Designing a minibinder against HisH

The target is imidazole glycerol phosphate synthase subunit HisH from Euryarchaeota.

Target sequence: MVINSDAVIYAMAKKIAIIDYGLGNLRSIKKGFEKVGAEPFITNDERSIKEADGIVLPGVGAFKSAMDKLEGKESIIYELIDDGKPILGICLGMQILVRESTEGGLIDGLKIIPGRVIKFDGEEMKGLKIPHMGWNNIKINVENPLFEGMKRNYFYFVHSYYVQTDERYVLAESEYGKKFAASIFHPEKKIYGTQFHPEKSGEDGIKILSNFLEMC

Starting binder, the first template: MDFEKIAAEVLQKFVEEGLITEEQKERLLKAINESPIPTEEPGDVADTFIMIFVAHDPNILGLLFANSEIRDLMYKRAEEIVEKYEKEENQ

Predicted starting complex, target first:
């Protein structure tokens, strides 16, 4: 169906599956992708996920809760990676990309990127509140299409845990008492994570969603 | 929009419906007053409040995770209150 030039562009829109594992904040992500011209849909259905051009792992909540909801569905995520489909993990979704978390014992993640999730703790955090909540700057360590066109490098964070990983997997860093990975990636696959919420971070956040869409 | 005032009303509604305690409300409202709220293209104001509440209170996360009807109710009540304030500002 063609209404005008905008409608023609929209008719070629990429489908973005936003994985629903029962945790909120999905509406903001959906609105963000709609704003950049995608066709986002919220789903927990394996068949629907396979039809997507890109996958978003959202997240508000506990690592174990997300992994429990994903139980039995890990193989479809791995299949999409093997097919070259882009994946973006947001906040909790970034964290579950790695090998494991220390939250509530040693809990396995998706093991797509080496590393572990640990809680903000120690002397560096003295006088700072946990969770880290608010706007903060990032430093982009590696030139990458995900961060193309950034104007302010200033994003909204809300998290009590952070990813510890090898520097080769770190796209961007931030600081809250200590330095932590604000964004991670896989060097050979289209797999990205942001600890911040691009869907709540204004113009630069929307640009990140647009950049991810362009990879699809 | 007065986000502190709106948050207080949302939390009070949650108390009235037995979803959270008065102590939880007081603690959450203090946290909101001490933290910046993401206001630039926030996507959804009600969604943002729920995200902030979950970040400060794992029991709220437990409610959202355990029961979809309770989750839908919490979002619905937050949305109704946000909409009320949006209409009042347009008068």
């Amino acid at each position: 169906m063609v209404i005008n030039s905008d409608a023609v562009i929209y008719a070629m829109a990429k489908k973005i599956a936003i994985i629903d594992y029962g945790l909120g904040n999905l509406r903001s992500i959906k609105k963000g992708f709609e704003k950049v011209g995608a066709e986002p849909f919220i789903t927990n259905d394996e068949r629907s996920i396979k039809e997507a051009d890109g996958i978003v792992l959202p997240g508000v909540g506990a690592f174990k809760s997300a992994m429990d909801k994903l139980e039995g569905k890990e193989s479809i995520i791995y299949e999409l990676i093997d097919d070259g489909k882009p994946i973006l993990g947001i906040c909790l979704g970034m964290q579950i990309l790695v090998r494991e978390s220390t939250e509530g014992g040693l809990i396995d993640g998706l093991k797509i990127i080496p590393g572990r999730v640990i809680k903000f703790d120690g002397e560096e955090m003295k006088g700072l509140k946990i969770p880290h909540m608010g706007w903060n700057n990032i430093k982009i360590n590696v030139e990458n299409p995900l961060f193309e066109g950034m104007k302010r490098n200033y994003f909204y964070f809300v998290h009590s845990y952070y990813v510890q990983t090898d520097e080769r997997y770190v796209l961007a860093e931030s600081e809250y008492g200590k330095k932590f990975a604000a964004s991670i990636f896989h060097p050979e696959k289209k797999i990205y994570g942001t600890q911040f919420h691009p869907e709540k971070s204004g113009e630069d956040g929307i640009k990140i969603l647009s950049n991810f869409l362009e990879m699809c | 929009m007065d986000f502190e005032k709106i948050a207080a009303e949302v939390l009070q509604k949650f108390v009235e419906e037995g979803l959270i305690t008065e102590e939880q409300k007081e603690r959450l409202l203090k946290a909101i007053n001490e933290s910046p709220i993401p206001t630039e293209e926030p996507g959804d104001v009600a969604d943002t409040f729920i995200m902030i509440f979950v970040a400060h209170d794992p029991n709220i996360l437990g409610l959202l995770f355990a029961n979809s009807e309770i989750r839908d109710l919490m979002y619905k009540r937050a949305e109704e209150i946000v909409e009320k304030y949006e209409k009042e500002e347009n008068q």

Every structure and every verdict on binding here comes from computation, not measurement.

Step 1. Q: The binder's loop residue Pro38 rests against target Tyr156 and Lys200, and Thr48 in helix 3 hydrogen-bonds to that lysine. Do P38I and T48S strengthen, weaken or preserve predicted binding? A: They weaken it, by this estimate. Ser48 keeps the bond, but Ile38 finds no lasting contact, and binder Pro36 loses its backbone hydrogen bond to target Tyr156. Proline's rigidity may help position this loop.

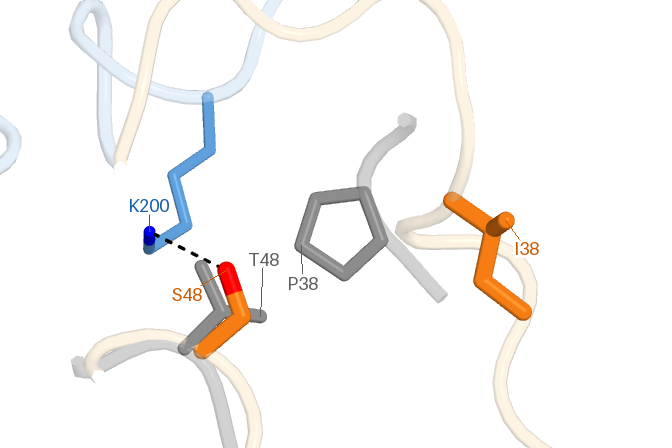
P38I and T48S near target Lys200, with old side chains gray, new ones orange and target residues blue. Each close-up shows one of several predicted models, with close polar atoms joined by dashes; the text goes by what most predictions agree on, which may be fewer bonds.

Step 2. Q: Binder Gly43 in helix 3 only grazes target Ser28, Lys31 and Glu199, while Thr48 bonds to target Lys200. Would G43Y with T48Q count as maturing predicted affinity? A: No, it stays about flat. Tyr43 lies against target Lys31, Gly32, Lys35, Glu199 and Ile206, but Gln48 hardly reaches Lys200, and binder Met51 and Val54 lose packing. Gains and losses may cancel.

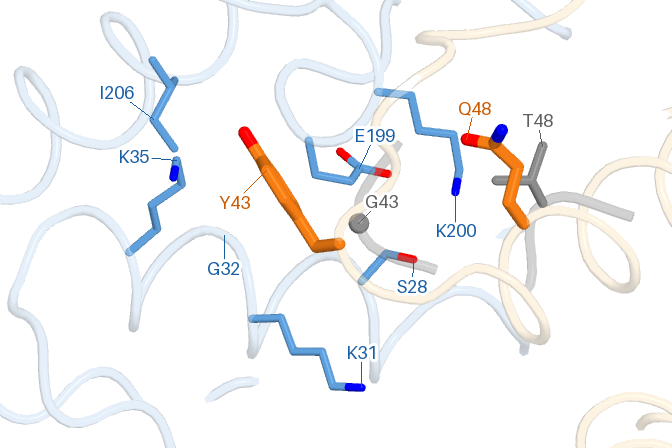
G43Y and T48Q with target Lys31, Lys35, Glu199, Lys200 and Ile206.

Step 3. Q: In helix 3, binder Asp47 hydrogen-bonds to target Asn25 and Ser28, and Ile52 leans on target Met133. Do D47N and I52M affect binding? A: They seem to: predicted binding weakens sharply. No reliable bound arrangement emerges. Asparagine lacks the charge that strengthens aspartate's hydrogen bonds, and methionine is floppier than isoleucine; either could matter.

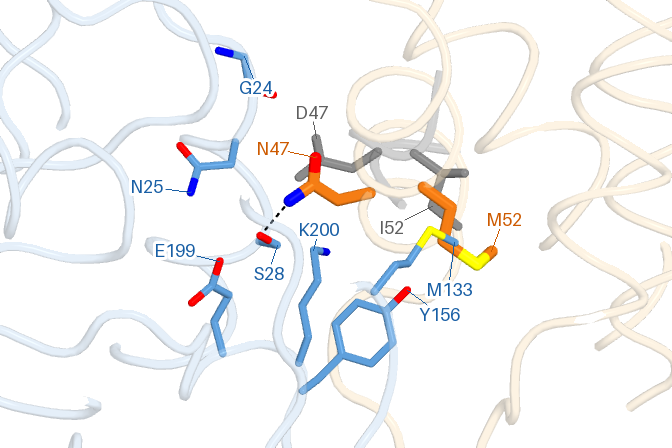
D47N and I52M with target Asn25, Ser28 and Met133.

Step 4. Q: Binder Asp44 in helix 3 forms salt bridges with target Arg27 and Lys31, and Thr48 bonds to target Lys200. Is the D44Y, T48Q variant predicted to bind more tightly than the template? A: No, far less tightly. Its placement is uncertain. Since Gln48 was tolerated in step 2, suspicion falls on losing the acid that faces those basic residues.

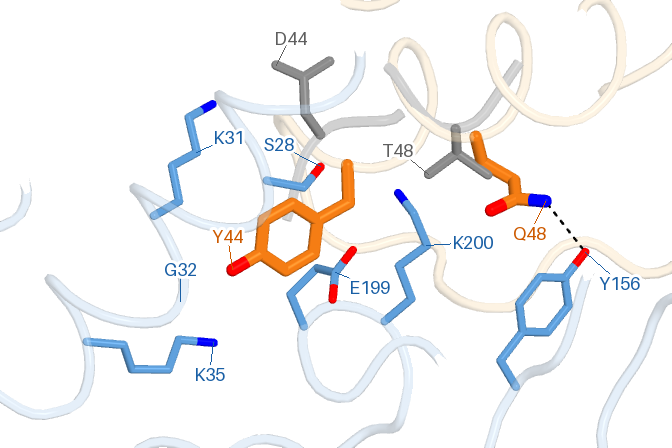
D44Y and T48Q with target Ser28, Lys31 and Lys200.

Step 5. Q: The binder's loop residue Glu40 pairs with target Arg152, and the backbone of Pro42 in helix 3 bonds to target Lys200. Which way does predicted binding move with E40A and P42L? A: Nowhere much. Ala40 makes no consistent contact, while Leu42 settles against target Gly202 and Ile206. The salt bridge may be dispensable, or the new packing may compensate.

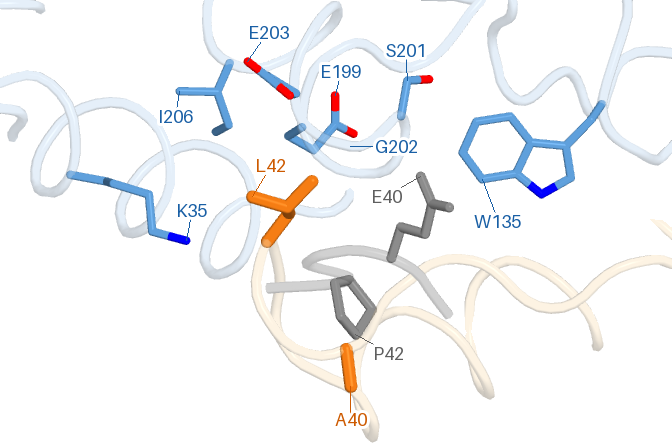
E40A and P42L near target Gly202 and Ile206.

Step 6. Q: Binder Met51 in helix 3 nestles among target Val60, Tyr156, Val158, His197 and Lys200, with Ile52 against target Met133. How is predicted binding affected by M51I and I52Y? A: Very negatively. No dependable complex forms in the model. Branched isoleucine may not reach where methionine does, and tyrosine may be too bulky.

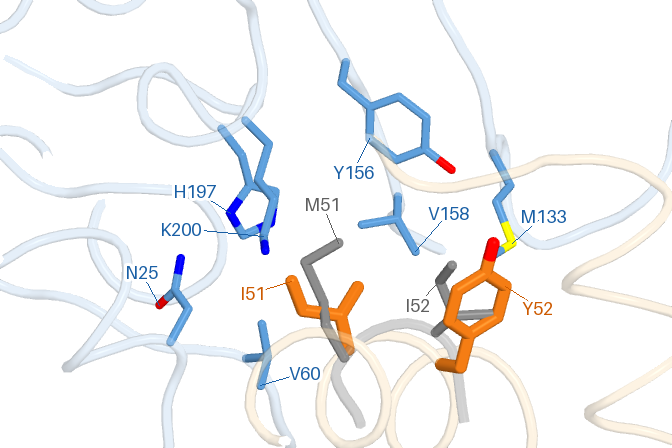
M51I and I52Y with target Val60, Met133, Tyr156, Val158 and His197.

Step 7. Q: Binder Glu40 pairs with target Arg152, and Asp47 bonds to target Asn25 and Ser28. What is your best estimate for E40K with D47H? A: They greatly weaken binding, by this estimate. The docking is unreliable. Losing Glu40 was tolerated in step 5, which points toward position 47, although Lys40 could also repel the arginine.

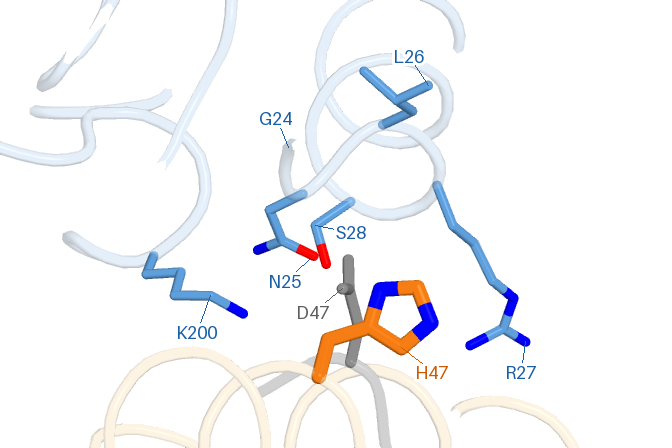
D47H with target Asn25, Leu26, Arg27 and Ser28.

Step 8. Q: Binder Met51 fills the pocket around target Val60 and Tyr156, and Ile52 touches target Met133. Would M51Q with I52F be expected to mature affinity? A: No, predicted affinity erodes badly. The binder finds no convincing position. Glutamine has roughly methionine's shape but brings a polar amide into largely nonpolar surroundings, and phenylalanine may crowd Met133.

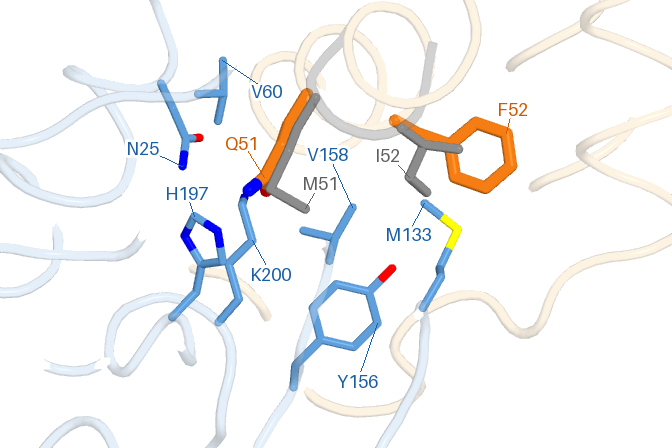
M51Q and I52F with target Val60, Met133, Tyr156 and Val158.

Step 9. Q: Binder Ile52 contacts target Met133, while Tyr75 in helix 5 just brushes target Gly24 and Asn25. Do I52R and Y75N affect binding? A: They seem to: predicted binding falls steeply. No trustworthy complex appears. Every replacement for Ile52 has fared badly, suggesting a need for a compact hydrophobic side chain, though each came with another mutation.

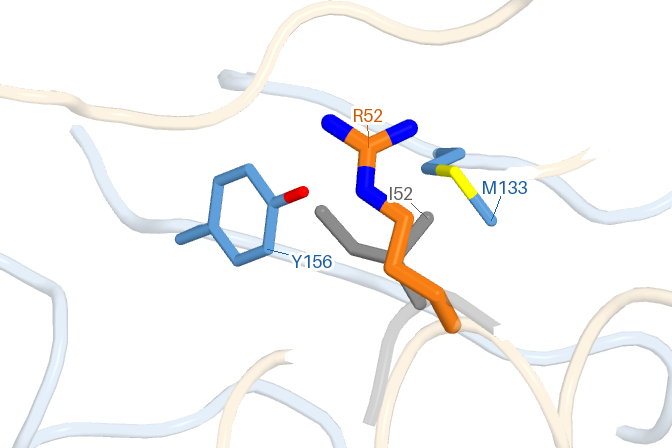
I52R with target Met133 and Tyr156.

Step 10. Q: Binder Asp47 bonds to target Asn25 and Ser28, and Pro58 in helix 4 has no regular target contact. Is the D47E, P58Q variant predicted to bind more tightly than the template? A: Yes, more tightly. Glu47 hydrogen-bonds to the backbone of target Leu26, Arg27 and Ser28, and to the Ser28 side chain; Gln58 stays out of contact. The longer acid probably better reaches the exposed backbone NH groups at the start of this target helix, though Gln58 could help indirectly. Both mutations enter the template.

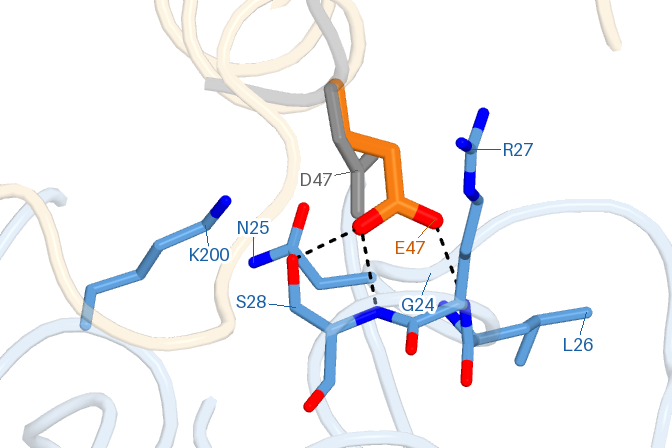
D47E with target Asn25, Leu26, Arg27 and Ser28.

Step 11. Q: Binder His56 in helix 3 touches target Pro131 and Met133, while Arg71 in helix 5 bonds to the backbone of target Gly22 and contacts Leu23. Which way does predicted binding move with H56N and R71Y? A: Upward, by a lot. Asn56 keeps only Pro131, Tyr71 lies on Leu23, and binder Ser35 gains a hydrogen bond to target Tyr156. An aromatic ring may suit the leucine, but the contacts hardly explain so large a gain. Both mutations join the template.

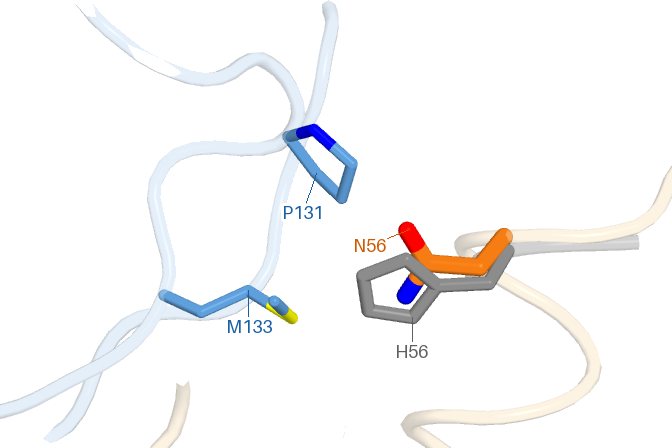
H56N with target Pro131 and Met133.

Step 12. Q: Binder Thr48 bonds to target Lys200, and Leu64 in helix 4 rests on target Leu23. How is predicted binding affected by T48D and L64Y? A: Very negatively. Asp48 gains a salt bridge to Lys200 and Tyr64 a hydrogen bond to the backbone of target Gly24, yet binder residues 34 to 36 lose contacts. The new bonds may not repay the cost of stripping water from polar groups.

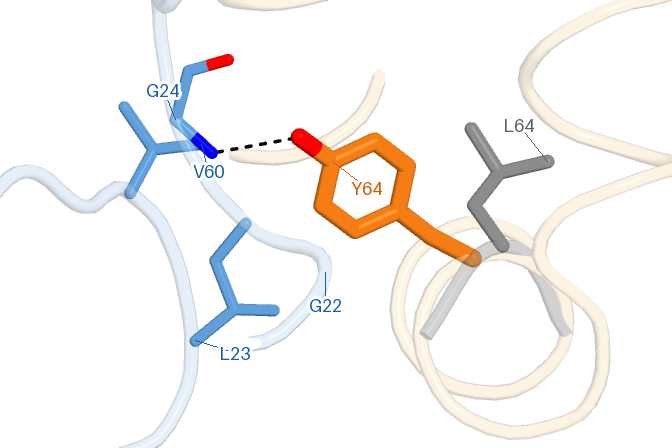
L64Y with target Gly22, Leu23 and Gly24.

Step 13. Q: The binder's loop residue Thr39 has no stable contact, while Glu47 bonds to target Leu26, Arg27 and Ser28 and now also pairs with Lys200. Do T39N and E47D strengthen, weaken or preserve predicted binding? A: They weaken it greatly, by this estimate. Asn39 stays out of contact. Asp47 keeps target Asn25 and Ser28 but loses the backbone bonds and salt bridge, and target Arg27 loses its bonds to binder Glu41, Asp44 and Tyr75. Together with step 10, this suggests that the acid's length matters.

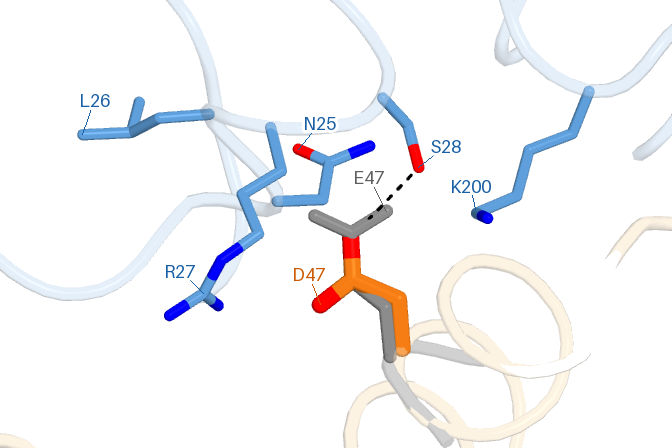
E47D with target Leu26, Arg27, Ser28 and Lys200.

Step 14. Q: Binder Lys30 in helix 2 sits near the like-charged target Lys129, and Glu47 holds the target helix start and Lys200. Would K30L with E47R count as maturing predicted affinity? A: No, it erodes severely. No credible binding geometry results. Any relief from removing Lys30 is probably swamped by placing a positive charge beside backbone NH groups and a lysine.

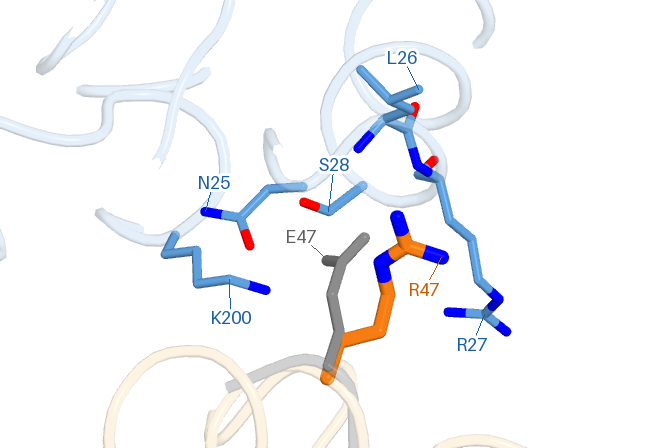
E47R, overlaid on the template's pose, with target Arg27, Ser28 and Lys200.

Step 15. Q: The binder's loop residue Pro36 contacts target Gly134, Trp135 and Tyr156, while Ala55 in helix 3 skims target Pro131, Val158 and Ser160. Do P36F and A55F affect binding? A: They seem to: predicted binding weakens greatly. Phe55 reaches target Val60, Val158 and His159, but Phe36 loses Gly134, and binder Ser35 loses its bond to Tyr156. The rings may crowd the interface or reshape the loop.

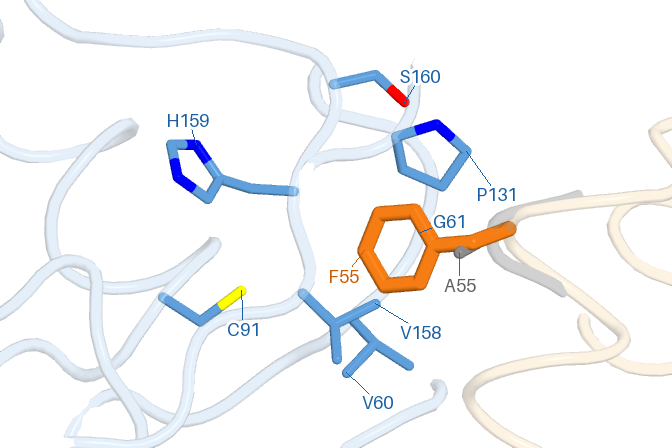
A55F with target Val60, Val158 and His159.

Step 16. Q: Binder Glu47 grips the target helix start, and Phe65 in helix 4 covers target Gly22, Leu23, Gly61 and Ser65. Is the E47A, F65L variant predicted to bind more tightly than the template? A: No, far less tightly. The model cannot place it with confidence. Alanine cannot make glutamate's side-chain bonds, and leucine probably covers less surface than phenylalanine.

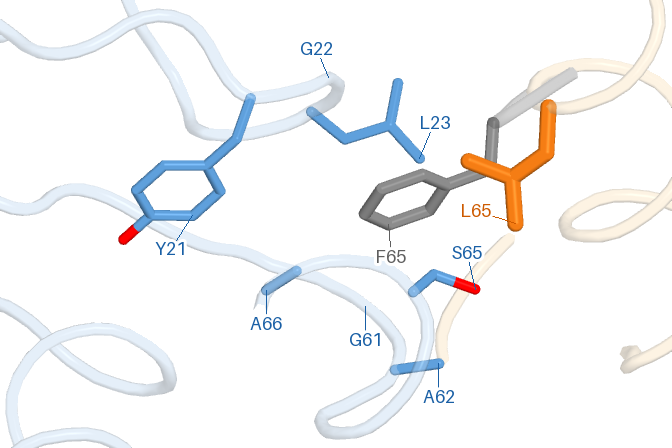
F65L, overlaid on the template's pose, with target Gly22, Leu23, Gly61 and Ser65.

Step 17. Q: Binder Asn56 touches target Pro131, and Phe65 lies across target Gly22, Leu23, Gly61 and Ser65. Which way does predicted binding move with N56L and F65Y? A: Steeply downward. Leu56 adds target Met133, and Tyr65 trades Gly61 for a hydrogen bond to the backbone of target Val60. Binder Ser35 again loses its bond to target Tyr156. A slight shift in fit may be responsible, but the contacts leave the cause unclear.

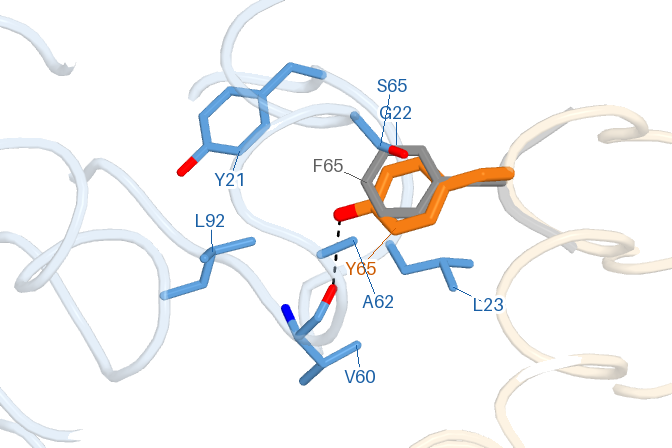
F65Y with target Gly22, Leu23, Val60 and Ser65.

The best design is the template from step 11, carrying D47E, H56N, P58Q and R71Y. It is predicted to bind far better than the starting binder, with a confidently modelled interface.

Final sequence: MDFEKIAAEVLQKFVEEGLITEEQKERLLKAINESPIPTEEPGDVAETFIMIFVANDQNILGLLFANSEIYDLMYKRAEEIVEKYEKEENQ

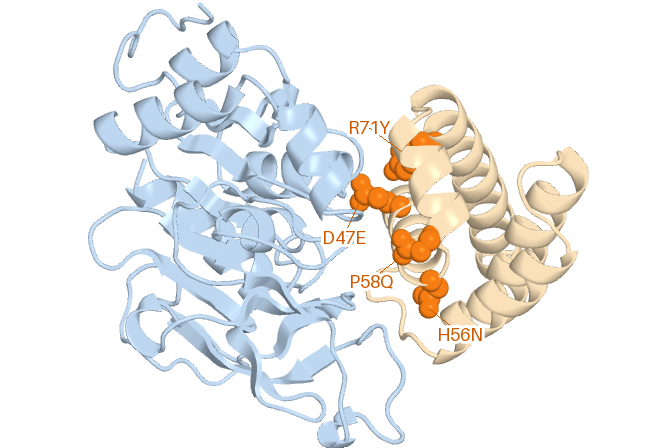
The final complex, with the target pale blue, the binder pale orange and the mutated side chains as orange spheres.

What does this target want? Since mutations came in pairs, preferences at single positions remain inferences. The predictions favor acids facing the target's basic patch: glutamate at binder position 47, reaching the backbone of target Leu26 and Arg27 as well as Ser28 and Lys200, and Glu41 and Asp44 opposite target Arg27 and Lys31.

They also favor closely fitting nonpolar side chains on the binder: Met51 in the pocket by target Val60 and Tyr156, Ile52 on target Met133, and Leu64, Phe65 and Tyr71 around target Leu23. Binder Pro36 and Pro38 hold the loop against target Trp135 and Tyr156, while the small polar Thr48 and Asn56 suit target Lys200 and Pro131. Binder positions 40, 42 and 43 appear more forgiving.

The predictions argue against shortening, neutralizing or reversing the acid at binder position 47, removing the one at 44, replacing Met51, or adding bulk at 36, 52 and 55. They also caution against chasing extra contacts, since several variants gain new bonds or packing and are still predicted to bind much more weakly.